# A minibinder against a DUF465 protein from Flavobacteriales

## The starting design and how it sat

The starting design was an 84-residue minibinder that laid its third and fourth helices against a largely helical face of its target, a DUF465 domain-containing protein from Flavobacteriales.

Target sequence: MASLKYQVLIEMRDNIIDYLEKEKGINEDALKAYEDGPIKDSTEEIKVMRERERIKLRDRIFELKRHIEVIKRMYPNE

Starting binder sequence: SPKNMSLEEIVELIAYAIENPDEKFITELGKAIARQPEDPVKLFLDANKKVKKKFPISDIIKVWKVFAKIGEAVVDKMEELAKQ

On binder helix 3, Val41, Phe44, Leu45, Lys49 and Lys52 followed a strip of the target running from Val8 through Met12 to Tyr19. On helix 4, Ile57, Ile60 and Ile61 covered the area around target Leu20, His67 and Val70, while Trp64 and Phe67 met target Met12. Farther along, Glu72, Val75 and Asp76 gathered around target Lys5.

However plausible they look, the structures and binding effects described here were all computed, and none was measured. Each variant was made from the incumbent, the best design up to that point, and compared with it. Replacements always refer to the binder.

## Helix 3 and the middle of helix 4

Val41Ala+Lys49Leu came out behind the starting design in the prediction. Val41 had rested against target Val8, and Lys49 against target Asn15. Alanine offers less hydrophobic surface and leucine is a less natural neighbour for a polar amide, so either could have been responsible. The variant could not be placed reliably on the target, leaving its contacts unknown.

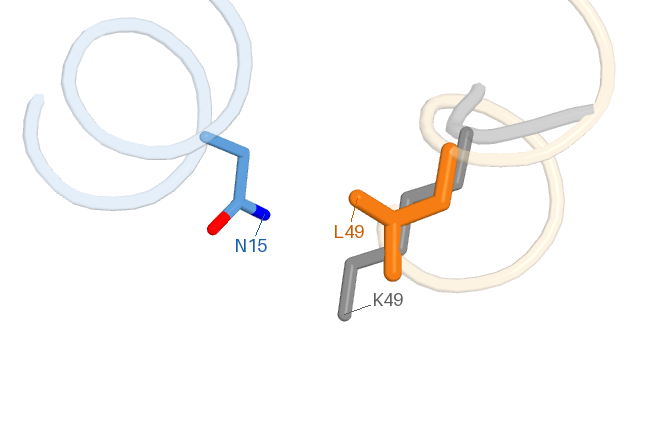
Lys49Leu is shown beside target Asn15, with the old side chain in gray, the new one in orange and the target residue in blue. In every panel, a dashed line is a polar contact in that particular model; the description keeps to bonds found in a majority of the models.

Ile61Trp also fell behind in the prediction. Ile61 had fitted against target Val70 and Ile71, and no dependable arrangement of the complex emerged with tryptophan there. The indole ring may have been too bulky for the space.

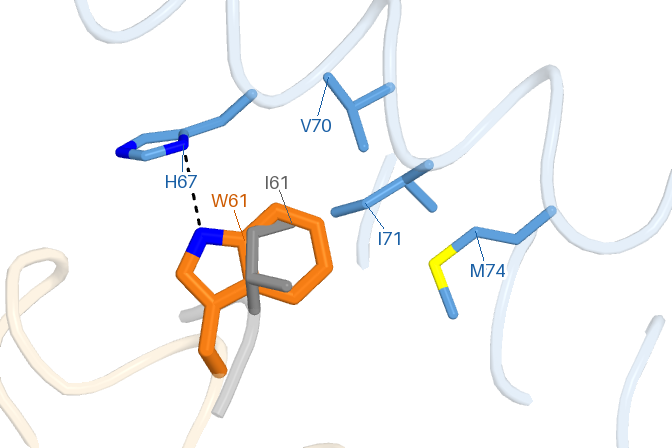
Ile61Trp is shown with target His67, Val70, Ile71 and Met74.

The prediction put Trp64Leu behind as well, leaving the starting design as the incumbent. Trp64 had spanned target Met12, Arg13, Ile16, Met74 and Tyr75, linking stretches far apart in sequence. The variant's placement was uncertain, but leucine was probably too small to do the same job.

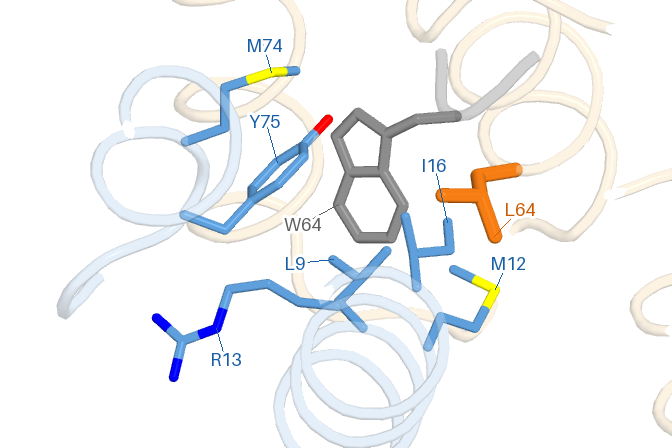
Trp64Leu is overlaid on the earlier design's pose, among target Leu9, Met12, Arg13, Ile16, Met74 and Tyr75.

## Around target Met12 and Ile16

Phe67Leu came out ahead in the prediction and became the incumbent. Where phenylalanine had pressed against target Met12, leucine only grazed Met12 and Ile16. Elsewhere, Ile57 reached target Glu23, while Phe44 lost target Val8 and Lys49 lost target Asn15. These contacts did not clearly explain the gain, though a smaller side chain may have let the helices settle more comfortably.

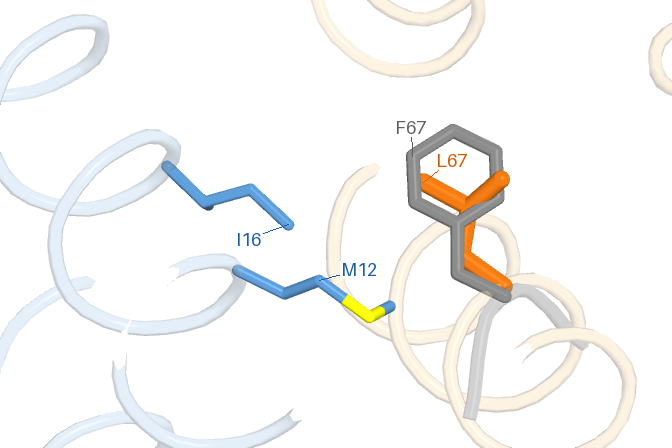
Phe67Leu is shown next to target Met12 and Ile16.

Asn48Ile finished behind this new incumbent in the prediction. On helix 3, Asn48 had only brushed target Met12, whereas isoleucine lay firmly against it, and Leu45 gained contact with it too. The added contact did not account for the result; a branched, nonpolar side chain may simply have suited the site poorly.

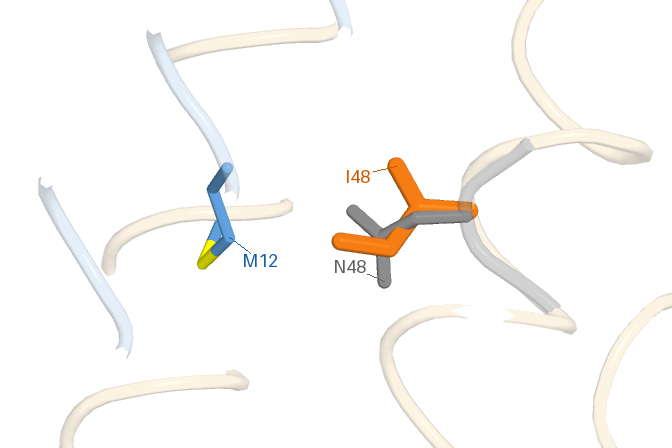
Asn48Ile is shown beside target Met12.

With Lys52Ile+Ser58Leu the design moved ahead in the prediction, and both replacements were carried forward. Ile52 kept the lysine's partners, target Ile16 and Tyr19, plausibly covering them without bringing a charge to a hydrophobic patch. Ser58 had lightly touched target Glu63 and His67, and Leu58 skimmed only the histidine. Contacts also formed between Leu45 and target Met12, Lys49 and target Asn15, and Ile60 and target Ile71. Neither replacement was tried alone, so the credit belonged to the pair.

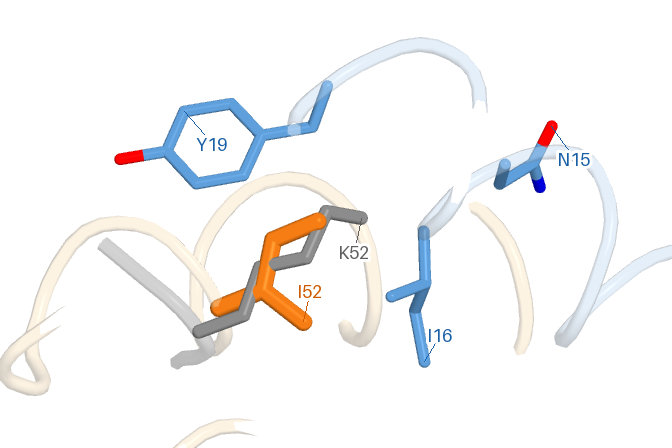
Lys52Ile is shown with target Asn15, Ile16 and Tyr19.

Phe44Leu came out ahead in the prediction and was kept. The phenylalanine had lain across target Val8 and Met12, while leucine met only Met12. At the same time, Asn48 gained a hydrogen bond to the backbone of target Met12, and Leu67 closed in on that residue. Removing the ring may have let its neighbours approach more closely.

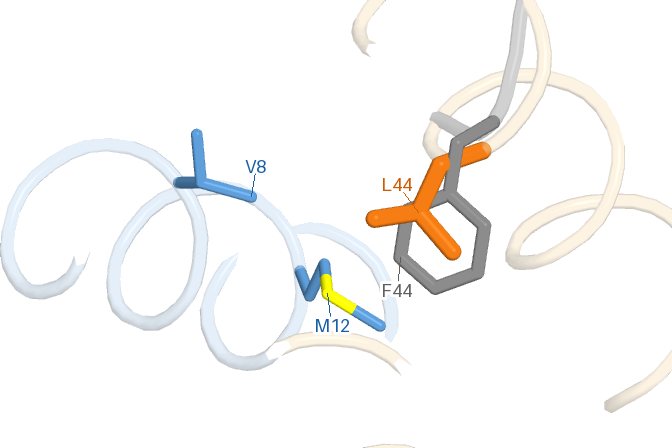
Phe44Leu is shown against target Val8 and Met12.

## Along helix 4, facing target Lys5 and Met74

Glu72Val came out level in the prediction, so the incumbent stayed. Glutamate had lain along target Lys5 and Leu9, and valine reached only Lys5. Neither the negative charge nor the longer reach appeared essential.

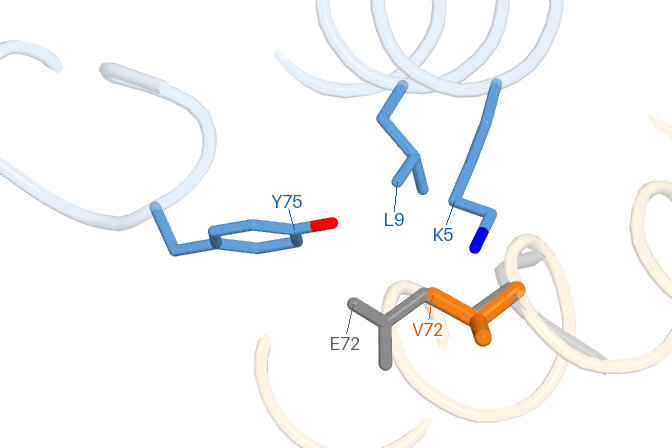
Glu72Val is shown with target Lys5, Leu9 and Tyr75.

The prediction could hardly separate Ile61Val from the incumbent. Ile61 had touched target His67, Val70 and Met74, of which valine retained only Met74. Set beside the tryptophan result, this suggested that the position tolerated a little trimming better than much added bulk.

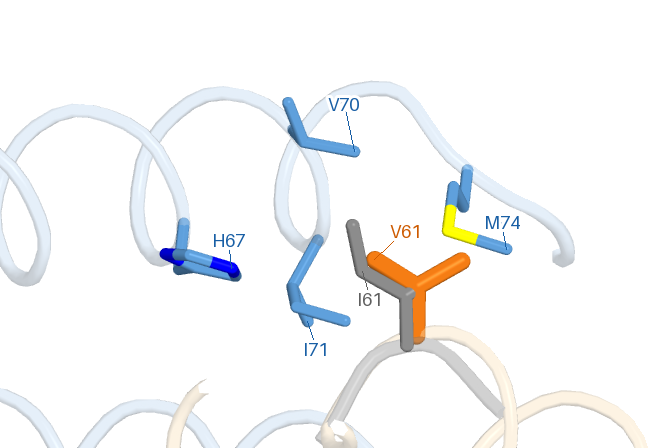
Ile61Val is shown among target His67, Val70, Ile71 and Met74.

Asp76Glu made no appreciable difference in the prediction. Both acids formed a salt bridge with target Lys5, so the extra methylene left the chemistry much as it was.

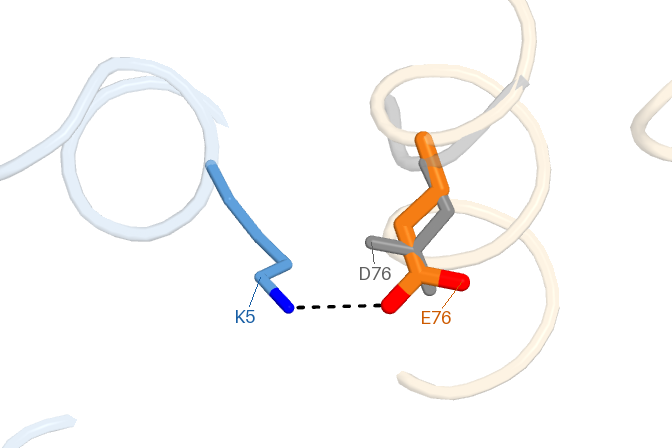
Asp76Glu is shown opposite target Lys5.

Lys65Arg likewise drew level in the prediction and was not kept. Lysine had leaned on target Met74, while arginine kept the positive charge but made only glancing contact. That contact seemed to contribute little.

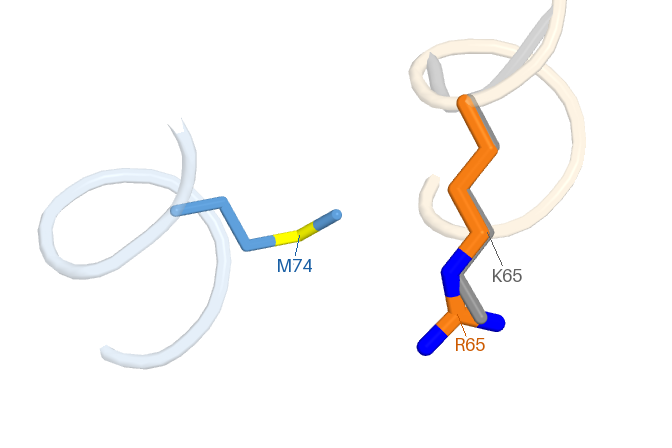
Lys65Arg is shown near target Met74.

## Around target Val8 and Leu9

Asn48Met+Val75Glu came out far behind in the prediction. Met48 spread over target Met12, Asn15 and Ile16 but gave up the asparagine's hydrogen bond. Val75 had nestled among target Leu4, Lys5 and Val8; glutamate lost Leu4, kept the others and hydrogen-bonded to the Val8 backbone. Lys49 also parted from target Asn15, Trp64 from target Leu9, and Leu67 from target Met12. Losing a polar anchor and putting a charge in a largely hydrophobic spot were both plausible costs, and this variant could not separate them.

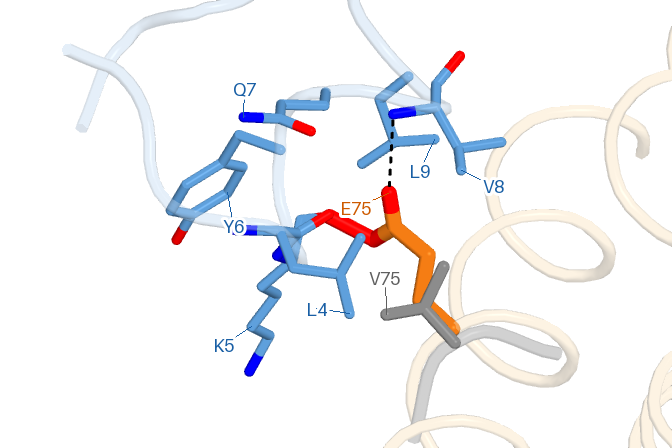
Val75Glu is shown alongside the target stretch from Leu4 to Leu9.

Val41Tyr ended about even with the incumbent in the prediction. Both side chains rested on target Val8, suggesting that this part of helix 3 had room for a ring but gained nothing from it.

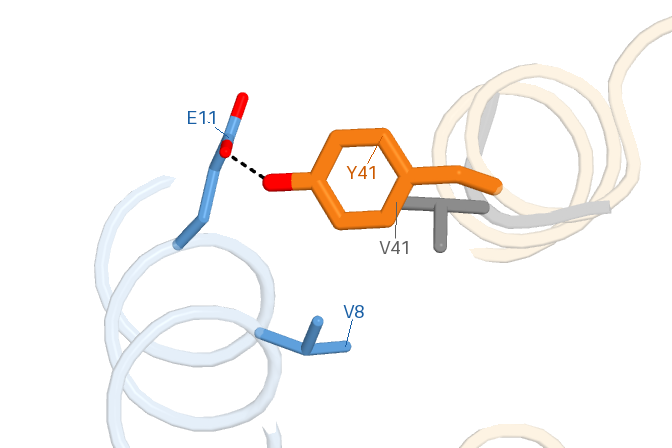
Val41Tyr is shown with target Val8 and Glu11.

For Glu72Gly the prediction was essentially unchanged. Glycine kept only faint contact with target Lys5 and Leu9, which the glutamate had covered. As with valine, the result implied that the glutamate carried little of the interface.

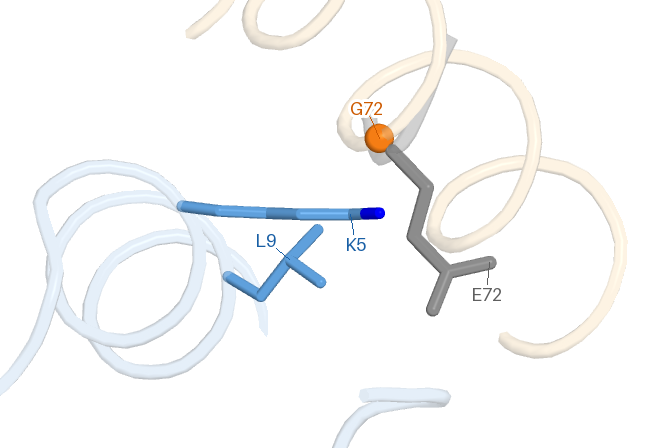
Glu72Gly is shown beside target Lys5 and Leu9.

Ala68Val+Glu72Ile landed behind in the prediction. On helix 4, Ala68 had just reached target Leu9, whereas valine pressed against target Tyr75. Ile72 kept the contacts with target Lys5 and Leu9, but Trp64 lost its own with Leu9. Given the tolerance of position 72, crowding by Val68 was a reasonable suspicion, though no variant isolated it.

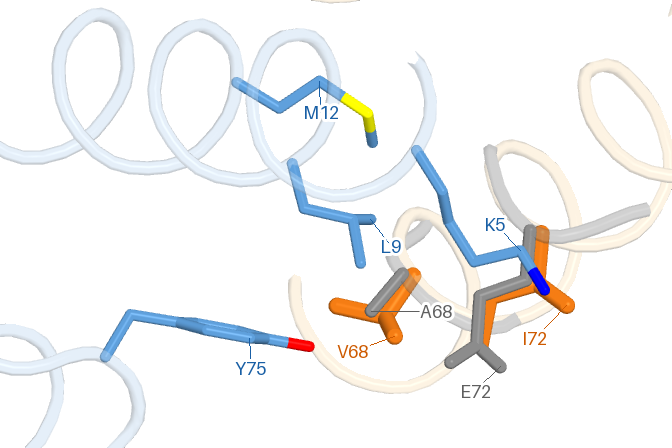
Ala68Val+Glu72Ile is shown with target Lys5, Leu9, Met12 and Tyr75.

## Around target Tyr19, the binder loops and the end of helix 4

Ile60Leu tied with the incumbent in the prediction. Leucine still met target Ile16 and Leu20 but exchanged target His67 for Tyr19. Leu58 took up target His67, with contact that included a backbone hydrogen bond, and Ile61 gained target Ile71. The neighbours seemed to compensate for the shift.

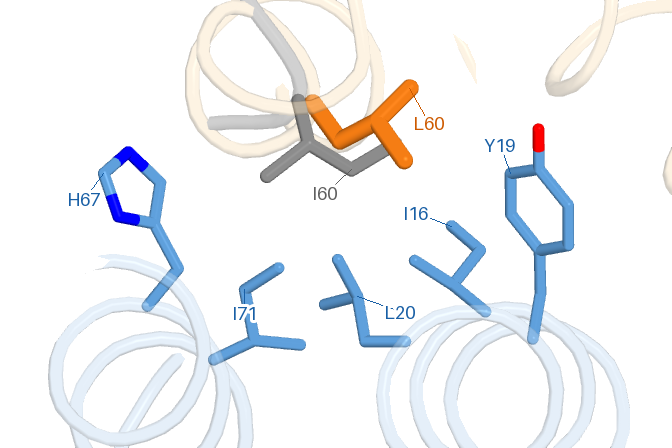
Ile60Leu is shown among target Ile16, Tyr19, Leu20, His67 and Ile71.

Ser1Met+Pro37Lys came out neither ahead nor behind in the prediction. Both positions lay in loops and had no lasting contact with the target before or after. Ile57 picked up target Tyr19, without evident benefit.

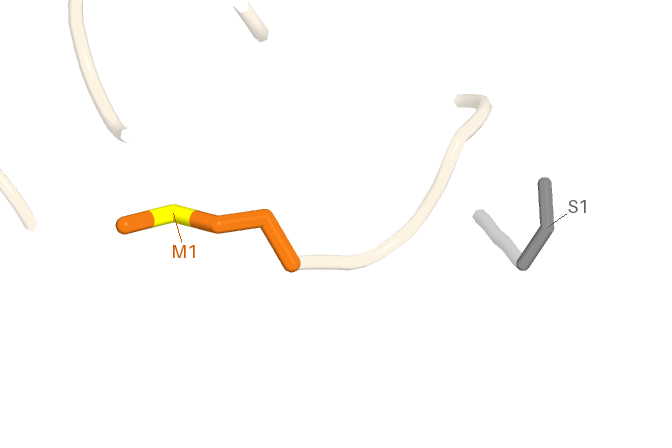
Ser1Met is shown with the old binder overlaid on the new pose and no target residue near enough to draw.

The prediction placed Ile52Phe+Glu72Asn on a par with the incumbent. Phe52 added target Asn15 to the existing contacts with Ile16 and Tyr19. Asn72 stayed against target Lys5 and hydrogen-bonded to it, but let go of target Leu9. The replacements may each have been neutral, or they may have offset one another.

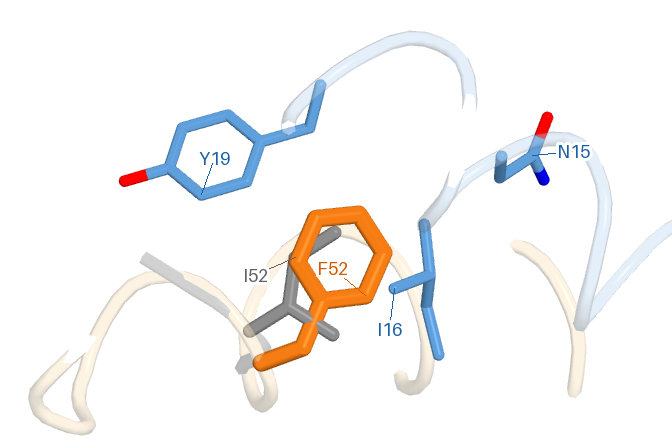
Ile52Phe is shown against target Asn15, Ile16 and Tyr19.

Asp76His came out level in the prediction, and the incumbent remained. The salt bridge to target Lys5 disappeared, and histidine found no stable partner on the target. The ion pair was apparently dispensable, as those open to water often are.

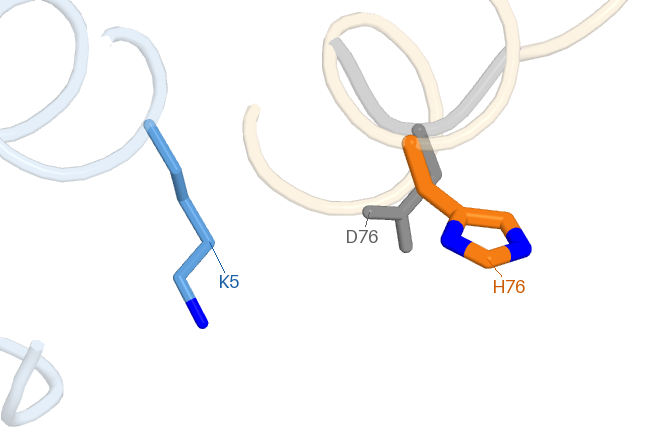
Asp76His is shown near target Lys5.

## The whole interface

The best design overall carried Phe44Leu+Lys52Ile+Ser58Leu+Phe67Leu. It came out far ahead of the starting design in the prediction, and its interface was modelled with confidence.

Final binder sequence: SPKNMSLEEIVELIAYAIENPDEKFITELGKAIARQPEDPVKLLLDANKKVIKKFPILDIIKVWKVLAKIGEAVVDKMEELAKQ

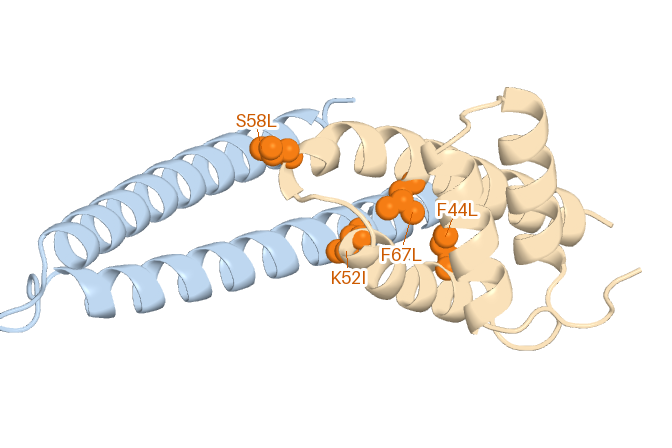
The final complex is shown with the target in pale blue, the binder in pale orange and the side chains that differ from the start as orange spheres.

The predictions favored a hydrophobic face built around binder Trp64, whose broad ring reached target Leu9, Met12, Arg13, Ile16, Ile71 and Met74. Around target Met12 they preferred leucine to phenylalanine at binder positions 44 and 67, alongside Leu45 and a small polar Asn48 able to bond to the target backbone. Toward target Tyr19, Leu20 and Val70, the interface rested on aliphatic side chains at binder positions 52, 57, 60 and 61, with Ile52 favored as a pair with Leu58. At the other end, the compact Val75 covered target Leu4, Lys5 and Val8.

Binder positions 72 and 76 accepted varied chemistry, and conservative replacements at 60, 61 and 65 changed little. The predictions argued against shrinking Trp64 to leucine, or placing tryptophan at 61 or isoleucine at 48. They also disfavored the pairs Val41Ala+Lys49Leu, Ala68Val+Glu72Ile and, most strongly, Asn48Met+Val75Glu. Overall, they favored side chains sized to fit around target Met12 over those that merely touched more of the target.